# Reshaping a minibinder against a glutaredoxin-related protein

A methionine projects from one helix of the target, a glutaredoxin-related protein from candidate-phyla bacteria. With nearby valines and the adjoining loops, it forms the site for a helical minibinder of 73 residues. All structures and outcomes here are computed; none is measured.

Target sequence: MMRVIIYTTPTCRSCGVAKQFLAERGVGFTEYDISKDQKKMVELVSRTGRASVPIIEIDGDFIVGFDKHRLAKKLGLL

Starting binder: SNNDGDEIERIAYQIIQFIFALHDDISEREKRKIFRKAREAVREAIEKGMSAEEAAEAIYKMILDAIEAAKNR

Predicted starting complex, target first:
């Protein structure tokens, strides 16, 4: 069972698009709002080099931004 | 890379842009002031030999404090 987490903020314009992409393909995910979680944001920047949302974690691997092709490939949808 | 200074600079920029995206009510003048303070904090973190993670935490807190101060004026 794949563990999918999408890191978002309330002001993230493309996060809705990413969530809809996952939902339309039947992929379960946990949404995590990082806007007030300093420690999680620092961890994400340390791991990815980026502080922009969305960030999608799949079984401990990180995809920064909504990259439809990378996401589909990682989820086995291609 | 063993060049922690370059990494601290990159991380600070990412944190600044992240926080500015959360706070759409900050004037460009205030953003420039905060950016200058962040660059000073980066220099200090490098001089102190802070790890990238330590520097990121310190810079994050400094930026949030500066934003709160700007909103309370």
């Amino acid at each position: 069972m794949m563990r999918v987490i999408i890191y978002t903020t309330p002001t993230c314009r493309s996060c809705g698009v990413a969530k809809q992409f996952l939902a339309e393909r039947g992929v379960g995910f946990t949404e995590y709002d990082i806007s007030k979680d300093q420690k999680k944001m620092v961890e994400l920047v340390s791991r990815t080099g980026r502080a922009s949302v969305p960030i999608i974690e799949i079984d401990g691997d990180f995809i920064v931004g909504f990259d439809k092709h990378r996401l589909a490939k990682k989820l086995g949808l291609l | 890379s063993n060049n922690d200074g370059d990494e601290i600079e990159r991380i600070a920029y990412q944190i600044i842009q992240f926080i500015f995206a959360l706070h759409d009510d900050i004037s460009e003048r205030e953003k420039r002031k905060i950016f200058r303070k962040a660059r000073e904090a980066v220099r200090e973190a490098i001089e102190k030999g802070m790890s990238a993670e330590e520097a990121a935490e310190a810079i994050y807190k400094m930026i949030l404090d500066a934003i709160e101060a700007a909103k309370n004026r």

On binder helix 1, I11 meets target V45, I15 meets the methionine, M41, and F18 sits among target T9, I34, M41 and A51. Helix 3 covers target Q38, M41 and V42. Each round is compared with the parent sequence, the best design so far, and only improvements carry forward.

## Round 1: L22→Q

Following L22→Q, the complex shows improved predicted binding. The helix 1 leucine rests against target T9 and S35, which glutamine only grazes. A polar side chain may suit these hydroxyl-bearing loop residues better, although contacts also shift elsewhere, with binder I15 reaching target V45. Q22 enters the parent sequence.

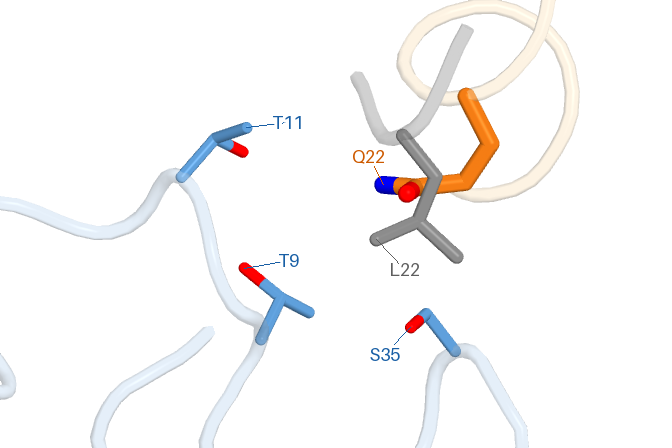
L22→Q beside target T9, T11 and S35, with the old side chain gray, the new one orange and target residues blue. These views use one predicted model apiece and draw its polar contacts as dashes; the discussion ignores those that don't recur across predictions.

## Round 2: F18→D/E53→K

The binder carrying F18→D/E53→K is predicted to fall far short of the parent sequence. The pose shifts, and D18 forms a salt bridge with target R50 while giving up the ring's contacts with I34 and M41. On helix 3, K53 merely brushes target V42. Lost hydrophobic packing is a plausible cause, but neither swap is isolated.

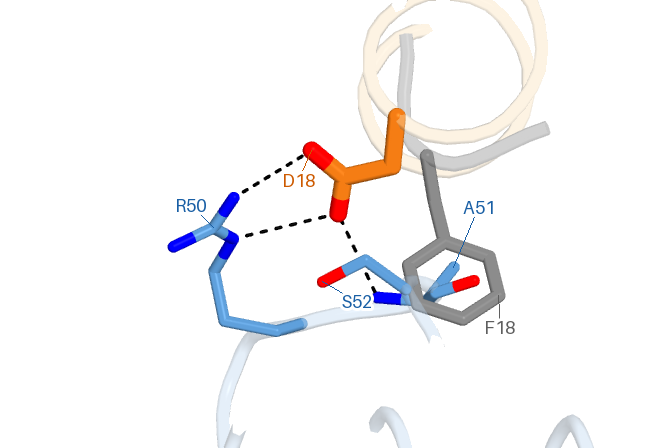
F18→D near target R50, A51 and S52, with the old binder laid onto the new pose.

## Round 3: F18→H

For F18→H, the computed verdict is a loss. Histidine keeps target I34 and M41 and hydrogen-bonds to the I34 backbone, but releases T9, S35 and A51. The smaller, more polar ring apparently fills this pocket less well.

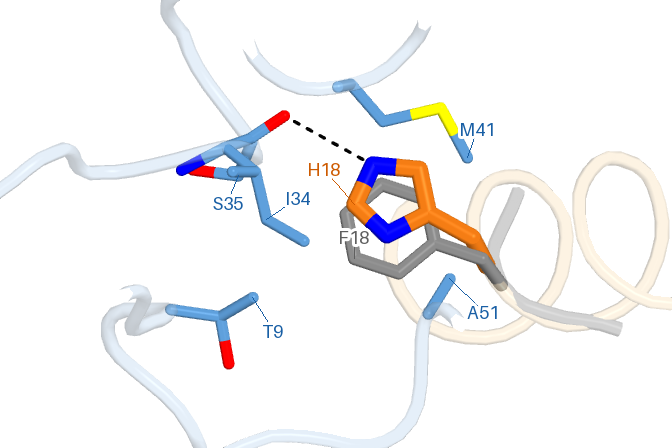
F18→H among target T9, I34, S35, M41 and A51.

## Round 4: F18→Q

F18→Q is expected to be highly detrimental to binding. No reliable bound arrangement emerges, so glutamine's contacts are unknown. A flexible amide probably cannot replace the broad nonpolar face that phenylalanine offers target I34 and M41.

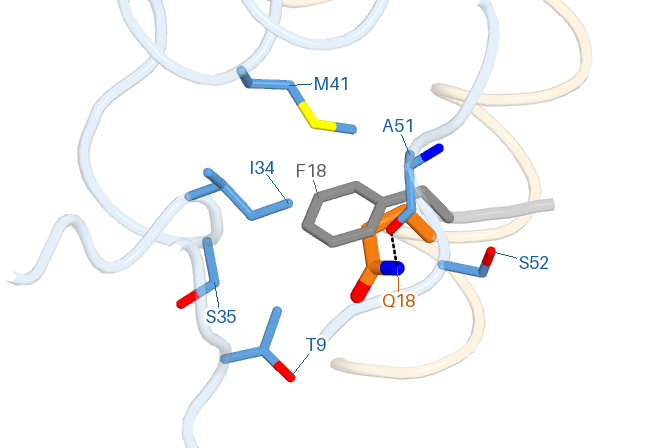
F18→Q with target T9, I34, M41 and A51.

## Round 5: E53→I

After E53→I, predicted affinity is much lower. Glutamate skims target V42, E43 and S46, whereas isoleucine settles against S46 alone. Elsewhere, binder I15 loses target M41, suggesting that the branched side chain disturbs how the helices sit.

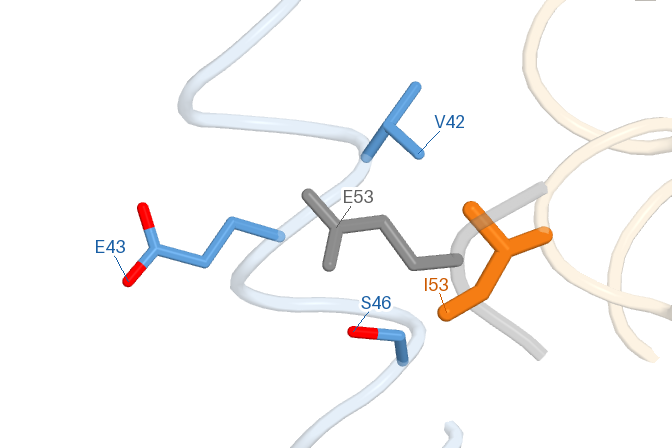
E53→I beside target V42, E43 and S46.

## Round 6: I11→Q

Following I11→Q, modelled binding is impaired. Glutamine still lies against target V45, but neighbouring binder I15 loses that valine. Valine's side chain offers an amide no hydrogen bond, so the same contact is probably worth less.

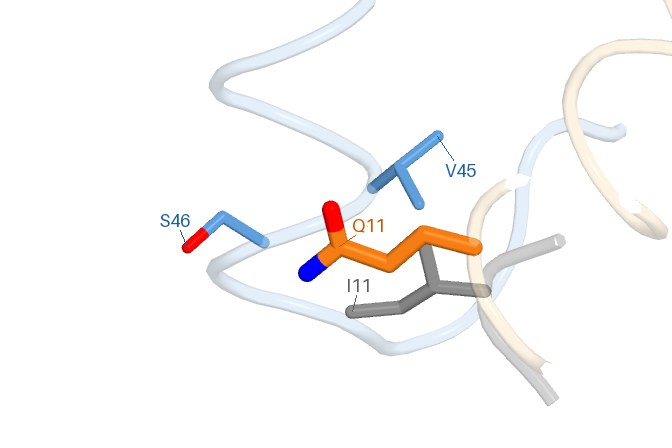
I11→Q beside target V45 and S46.

## Round 7: E7→D/E53→D

With E7→D/E53→D, the binder is predicted to underperform the parent sequence badly. Both glutamates, one on each contacting helix, lightly touch the target around S46. Shortening them preserves charge yet leaves no dependable pose, a result their faint contacts do not explain.

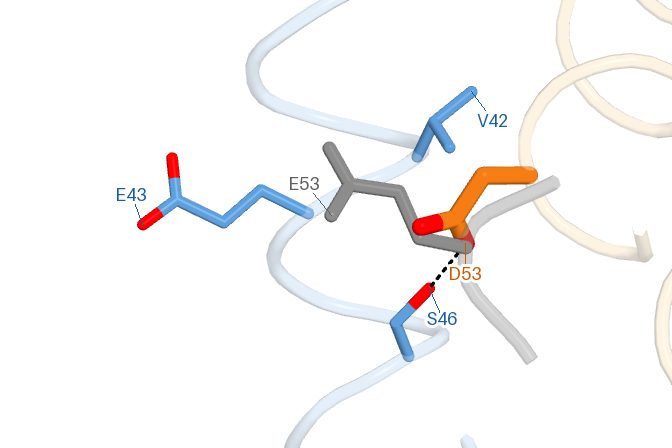
E53→D with target V42, E43 and S46.

## Round 8: R10→Q

R10→Q registers a predicted gain. The helix 1 arginine has no lasting target contact, while glutamine nestles against target G49 and hydrogen-bonds to its backbone. Glycine leaves its backbone accessible, and removing a positive charge near target R50 may also help. Q10 carries forward.

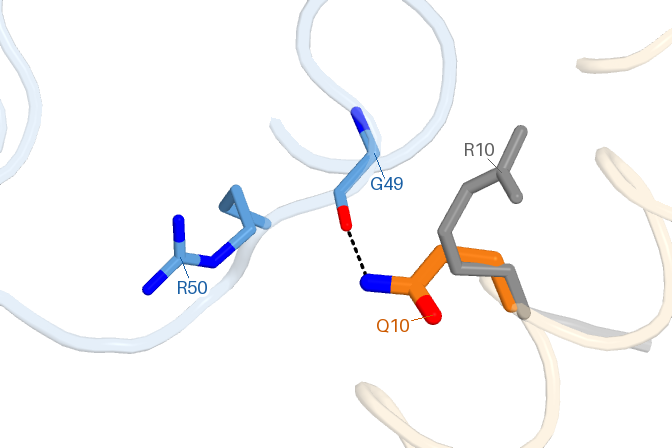
R10→Q beside target G49 and R50.

## Round 9: Y60→F

Y60→F is likely to harm modelled binding severely. On helix 3, tyrosine lies against target Q38 and V42; without its hydroxyl, the binder cannot be placed with confidence. That polar tip may suit the surroundings of Q38, though no specific hydrogen bond accounts for the loss.

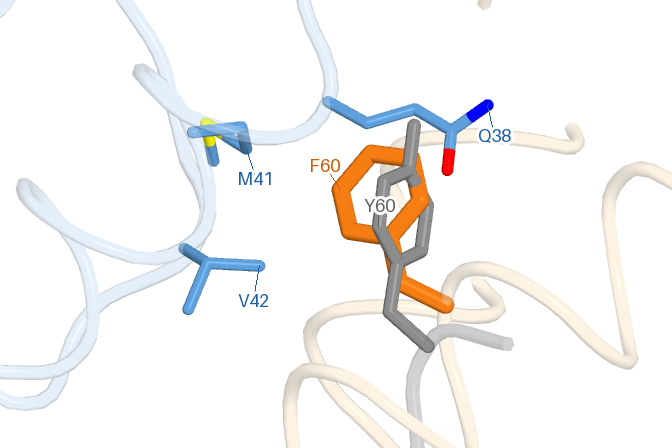
Y60→F with target Q38, M41 and V42.

## Round 10: N2→R/E53→Y

After N2→R/E53→Y, predicted affinity is higher. Tyrosine spreads across target V42, E43 and S46, which glutamate hardly reaches. Position 2, at the start of helix 1, makes no stable contact before or after. The ring is therefore the likelier contributor, but its effect is not isolated. Both swaps join the parent sequence.

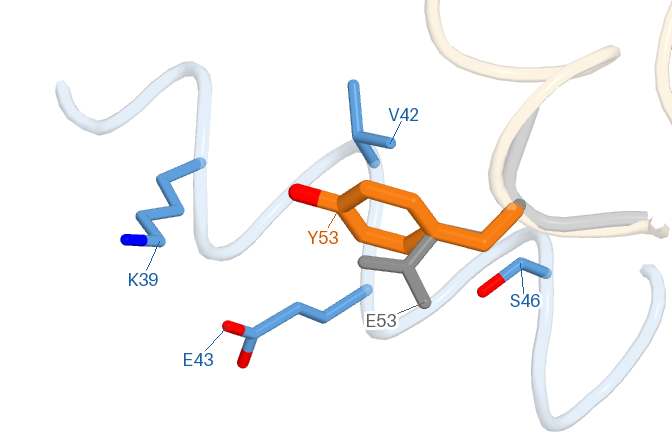
E53→Y beside target K39, V42, E43 and S46.

## Round 11: Q22→M

Following Q22→M, the complex shows weaker predicted binding. Methionine presses against target T9 and T11, making closer contact than glutamine. As with the original leucine, a nonpolar side chain seems a poorer match for this polar edge.

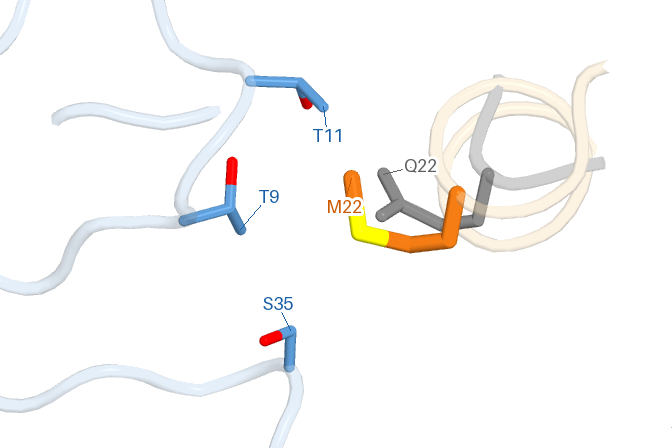
Q22→M beside target T9, T11 and S35.

## Round 12: Q14→A

The binder carrying Q14→A roughly matches the parent sequence in predicted binding. This helix 1 position keeps its contact with target R50 but loses a hydrogen bond to the A51 backbone, and binder Q10 loses its bond to target G49. These bonds may add little net stability, since water competes for them. Q14 stays.

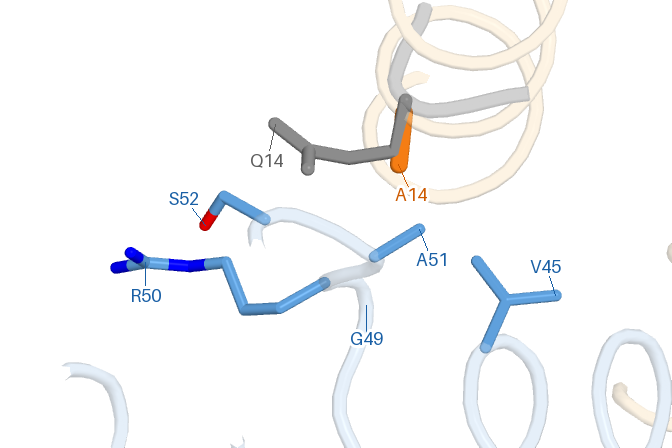
Q14→A near target G49, R50 and A51.

## Round 13: L64→M

For L64→M, the computed verdict is neutral. The helix 3 leucine only grazes target Q38, and methionine finds no consistent partner, so little appears to be at stake. The swap is not kept.

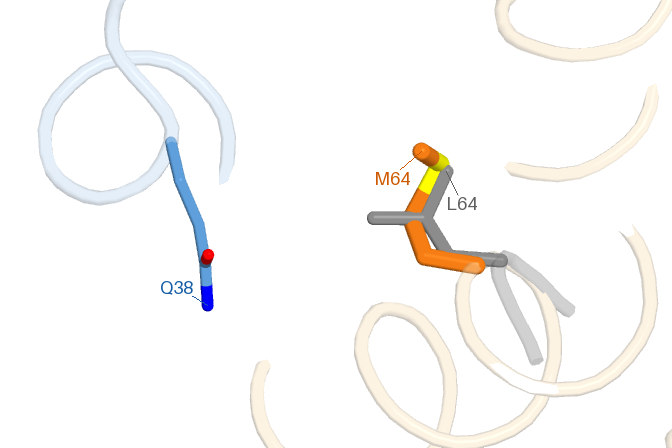
L64→M near target Q38.

## Round 14: I11→F/A52→F

I11→F/A52→F is expected to weaken binding greatly. F11 reaches target V42 as well as V45, while F52 on helix 3 retains alanine's contact with target S46. However, binder Q14, I15 and F18 lose target R50, V45 and S35, respectively. Added bulk may wedge the surfaces apart, and either ring could be responsible.

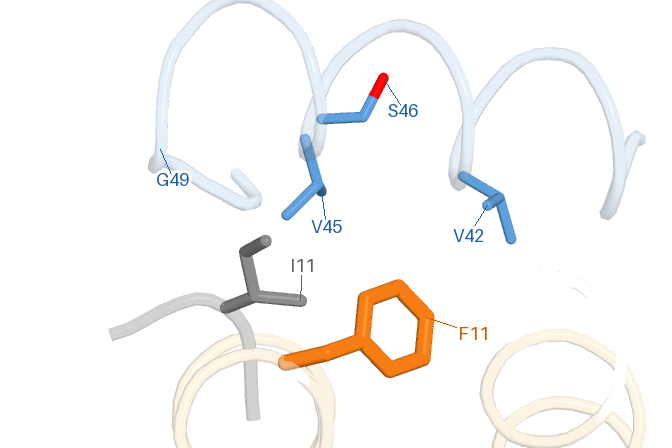
I11→F near target V42, V45, S46 and G49.

## Round 15: A66→L

After A66→L, predicted affinity is about the same. Neither side chain at this helix 3 position steadily engages the target, so the extra nonpolar surface presumably goes unused. The parent sequence stands.

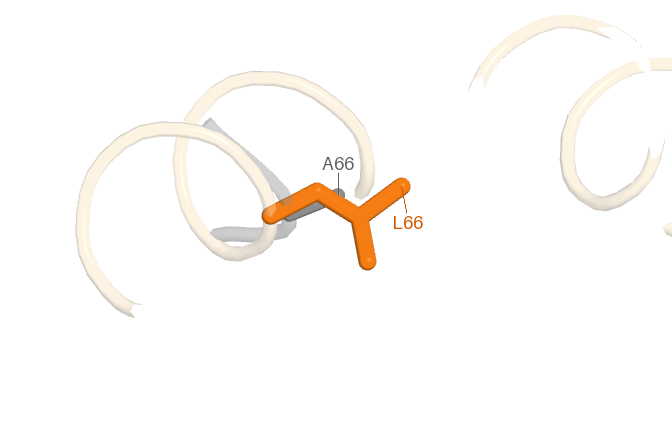
A66→L, with no target residue close enough to draw.

## Round 16: E7→F/F18→H

Following E7→F/F18→H, modelled binding is sharply impaired. The binder shifts: position 7 moves from near target S46 to Q38, and H18 leaves the pocket for target S46. Histidine alone is already unfavorable in round 3, though F7 may add to the damage.

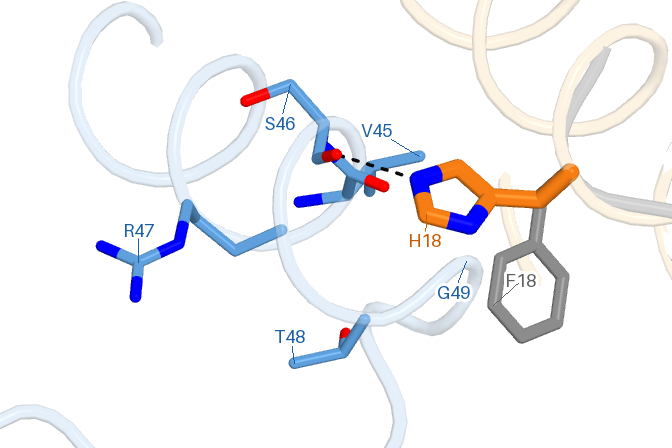
F18→H near target V45, S46 and R47, with the old binder laid onto the new pose.

## Round 17: Y53→W

With Y53→W, the binder trails far behind the parent sequence in predicted binding. Tyrosine's fit across target V42, E43 and S46 gives way to an uncertain pose. The larger indole may not fit, or the hydroxyl may matter.

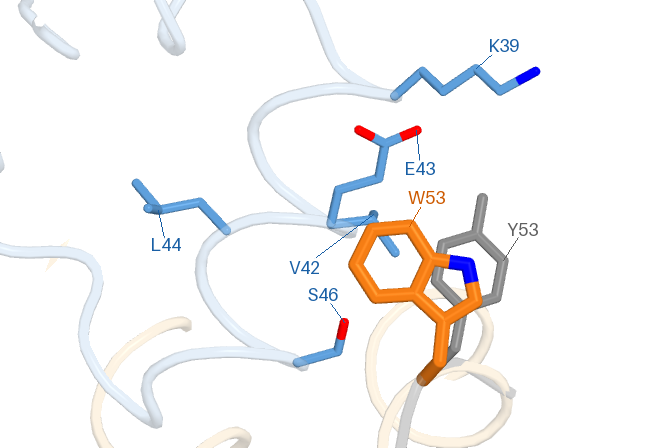
Y53→W near target V42, E43 and S46, with the variant laid onto the earlier design's pose.

## Round 18: Q14→L

Q14→L registers a large predicted loss. Glutamine lies along target R50 and A51, but leucine yields no convincing complex. Because alanine is tolerated, the missing hydrogen bond is an insufficient explanation. More plausibly, branched nonpolar bulk fits poorly against the loop backbone.

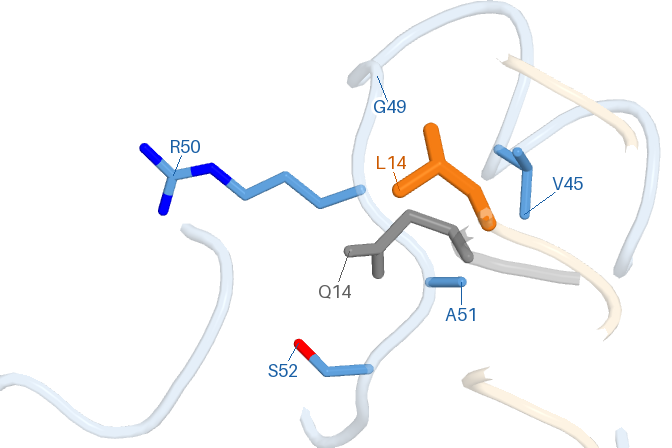
Q14→L with target G49, R50 and A51.

## Round 19: I11→D

I11→D is predicted to be strongly detrimental. Isoleucine covers target V45, whereas the aspartate variant has no trustworthy placement. Burying a charge against valine is probably costly, consistent with the milder penalty for neutral glutamine.

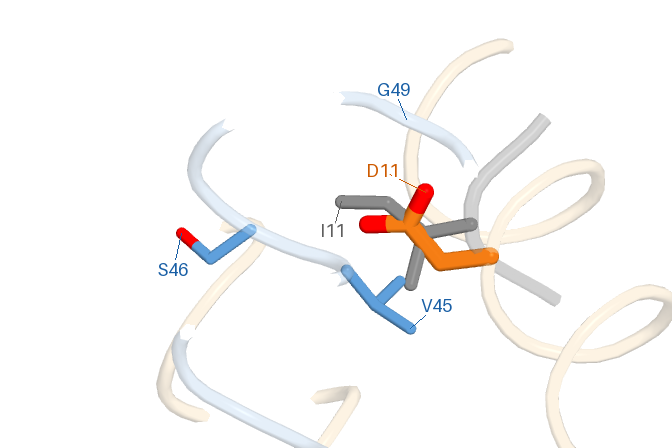
I11→D with target V45, S46 and G49.

## The resulting design

The best design carries N2→R/R10→Q/L22→Q/E53→Y. It is predicted to bind far better than the starting binder, with a confidently modelled interface.

Final sequence: SRNDGDEIEQIAYQIIQFIFAQHDDISEREKRKIFRKAREAVREAIEKGMSAYEAAEAIYKMILDAIEAAKNR

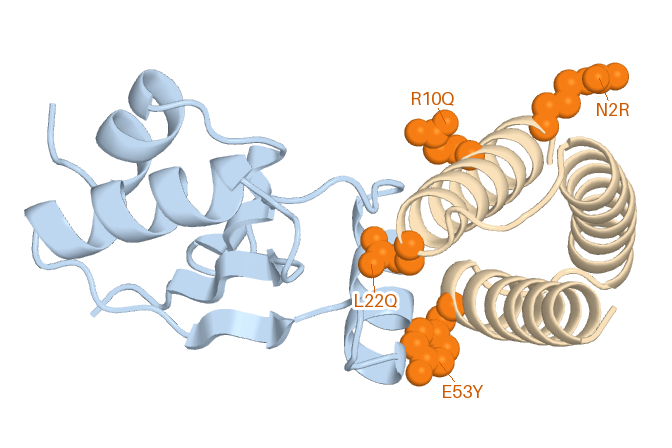
The final complex, with the target pale blue, the binder pale orange and side chains that differ from the start as orange spheres.

## What this target wants from a binder

The predictions favor a nonpolar centre on helix 1: F18 in the pocket around target I34, M41 and A51, I11 against V45, and the unvaried I15 spanning M41 and V45. On helix 3 they favor two tyrosines, Y53 across target V42, E43 and S46, and Y60 against Q38, M41 and V42. Beside the target's loops, glutamine is preferred at binder positions 10 and 22, while 14 accepts glutamine or alanine.

They disfavor polar or charged replacements at 11 and 18, leucine at 14, and leucine or methionine at 22. Isoleucine is a poor choice at 53, and even aromatic relatives of tyrosine, tryptophan at 53 and phenylalanine at 60, carry large predicted penalties.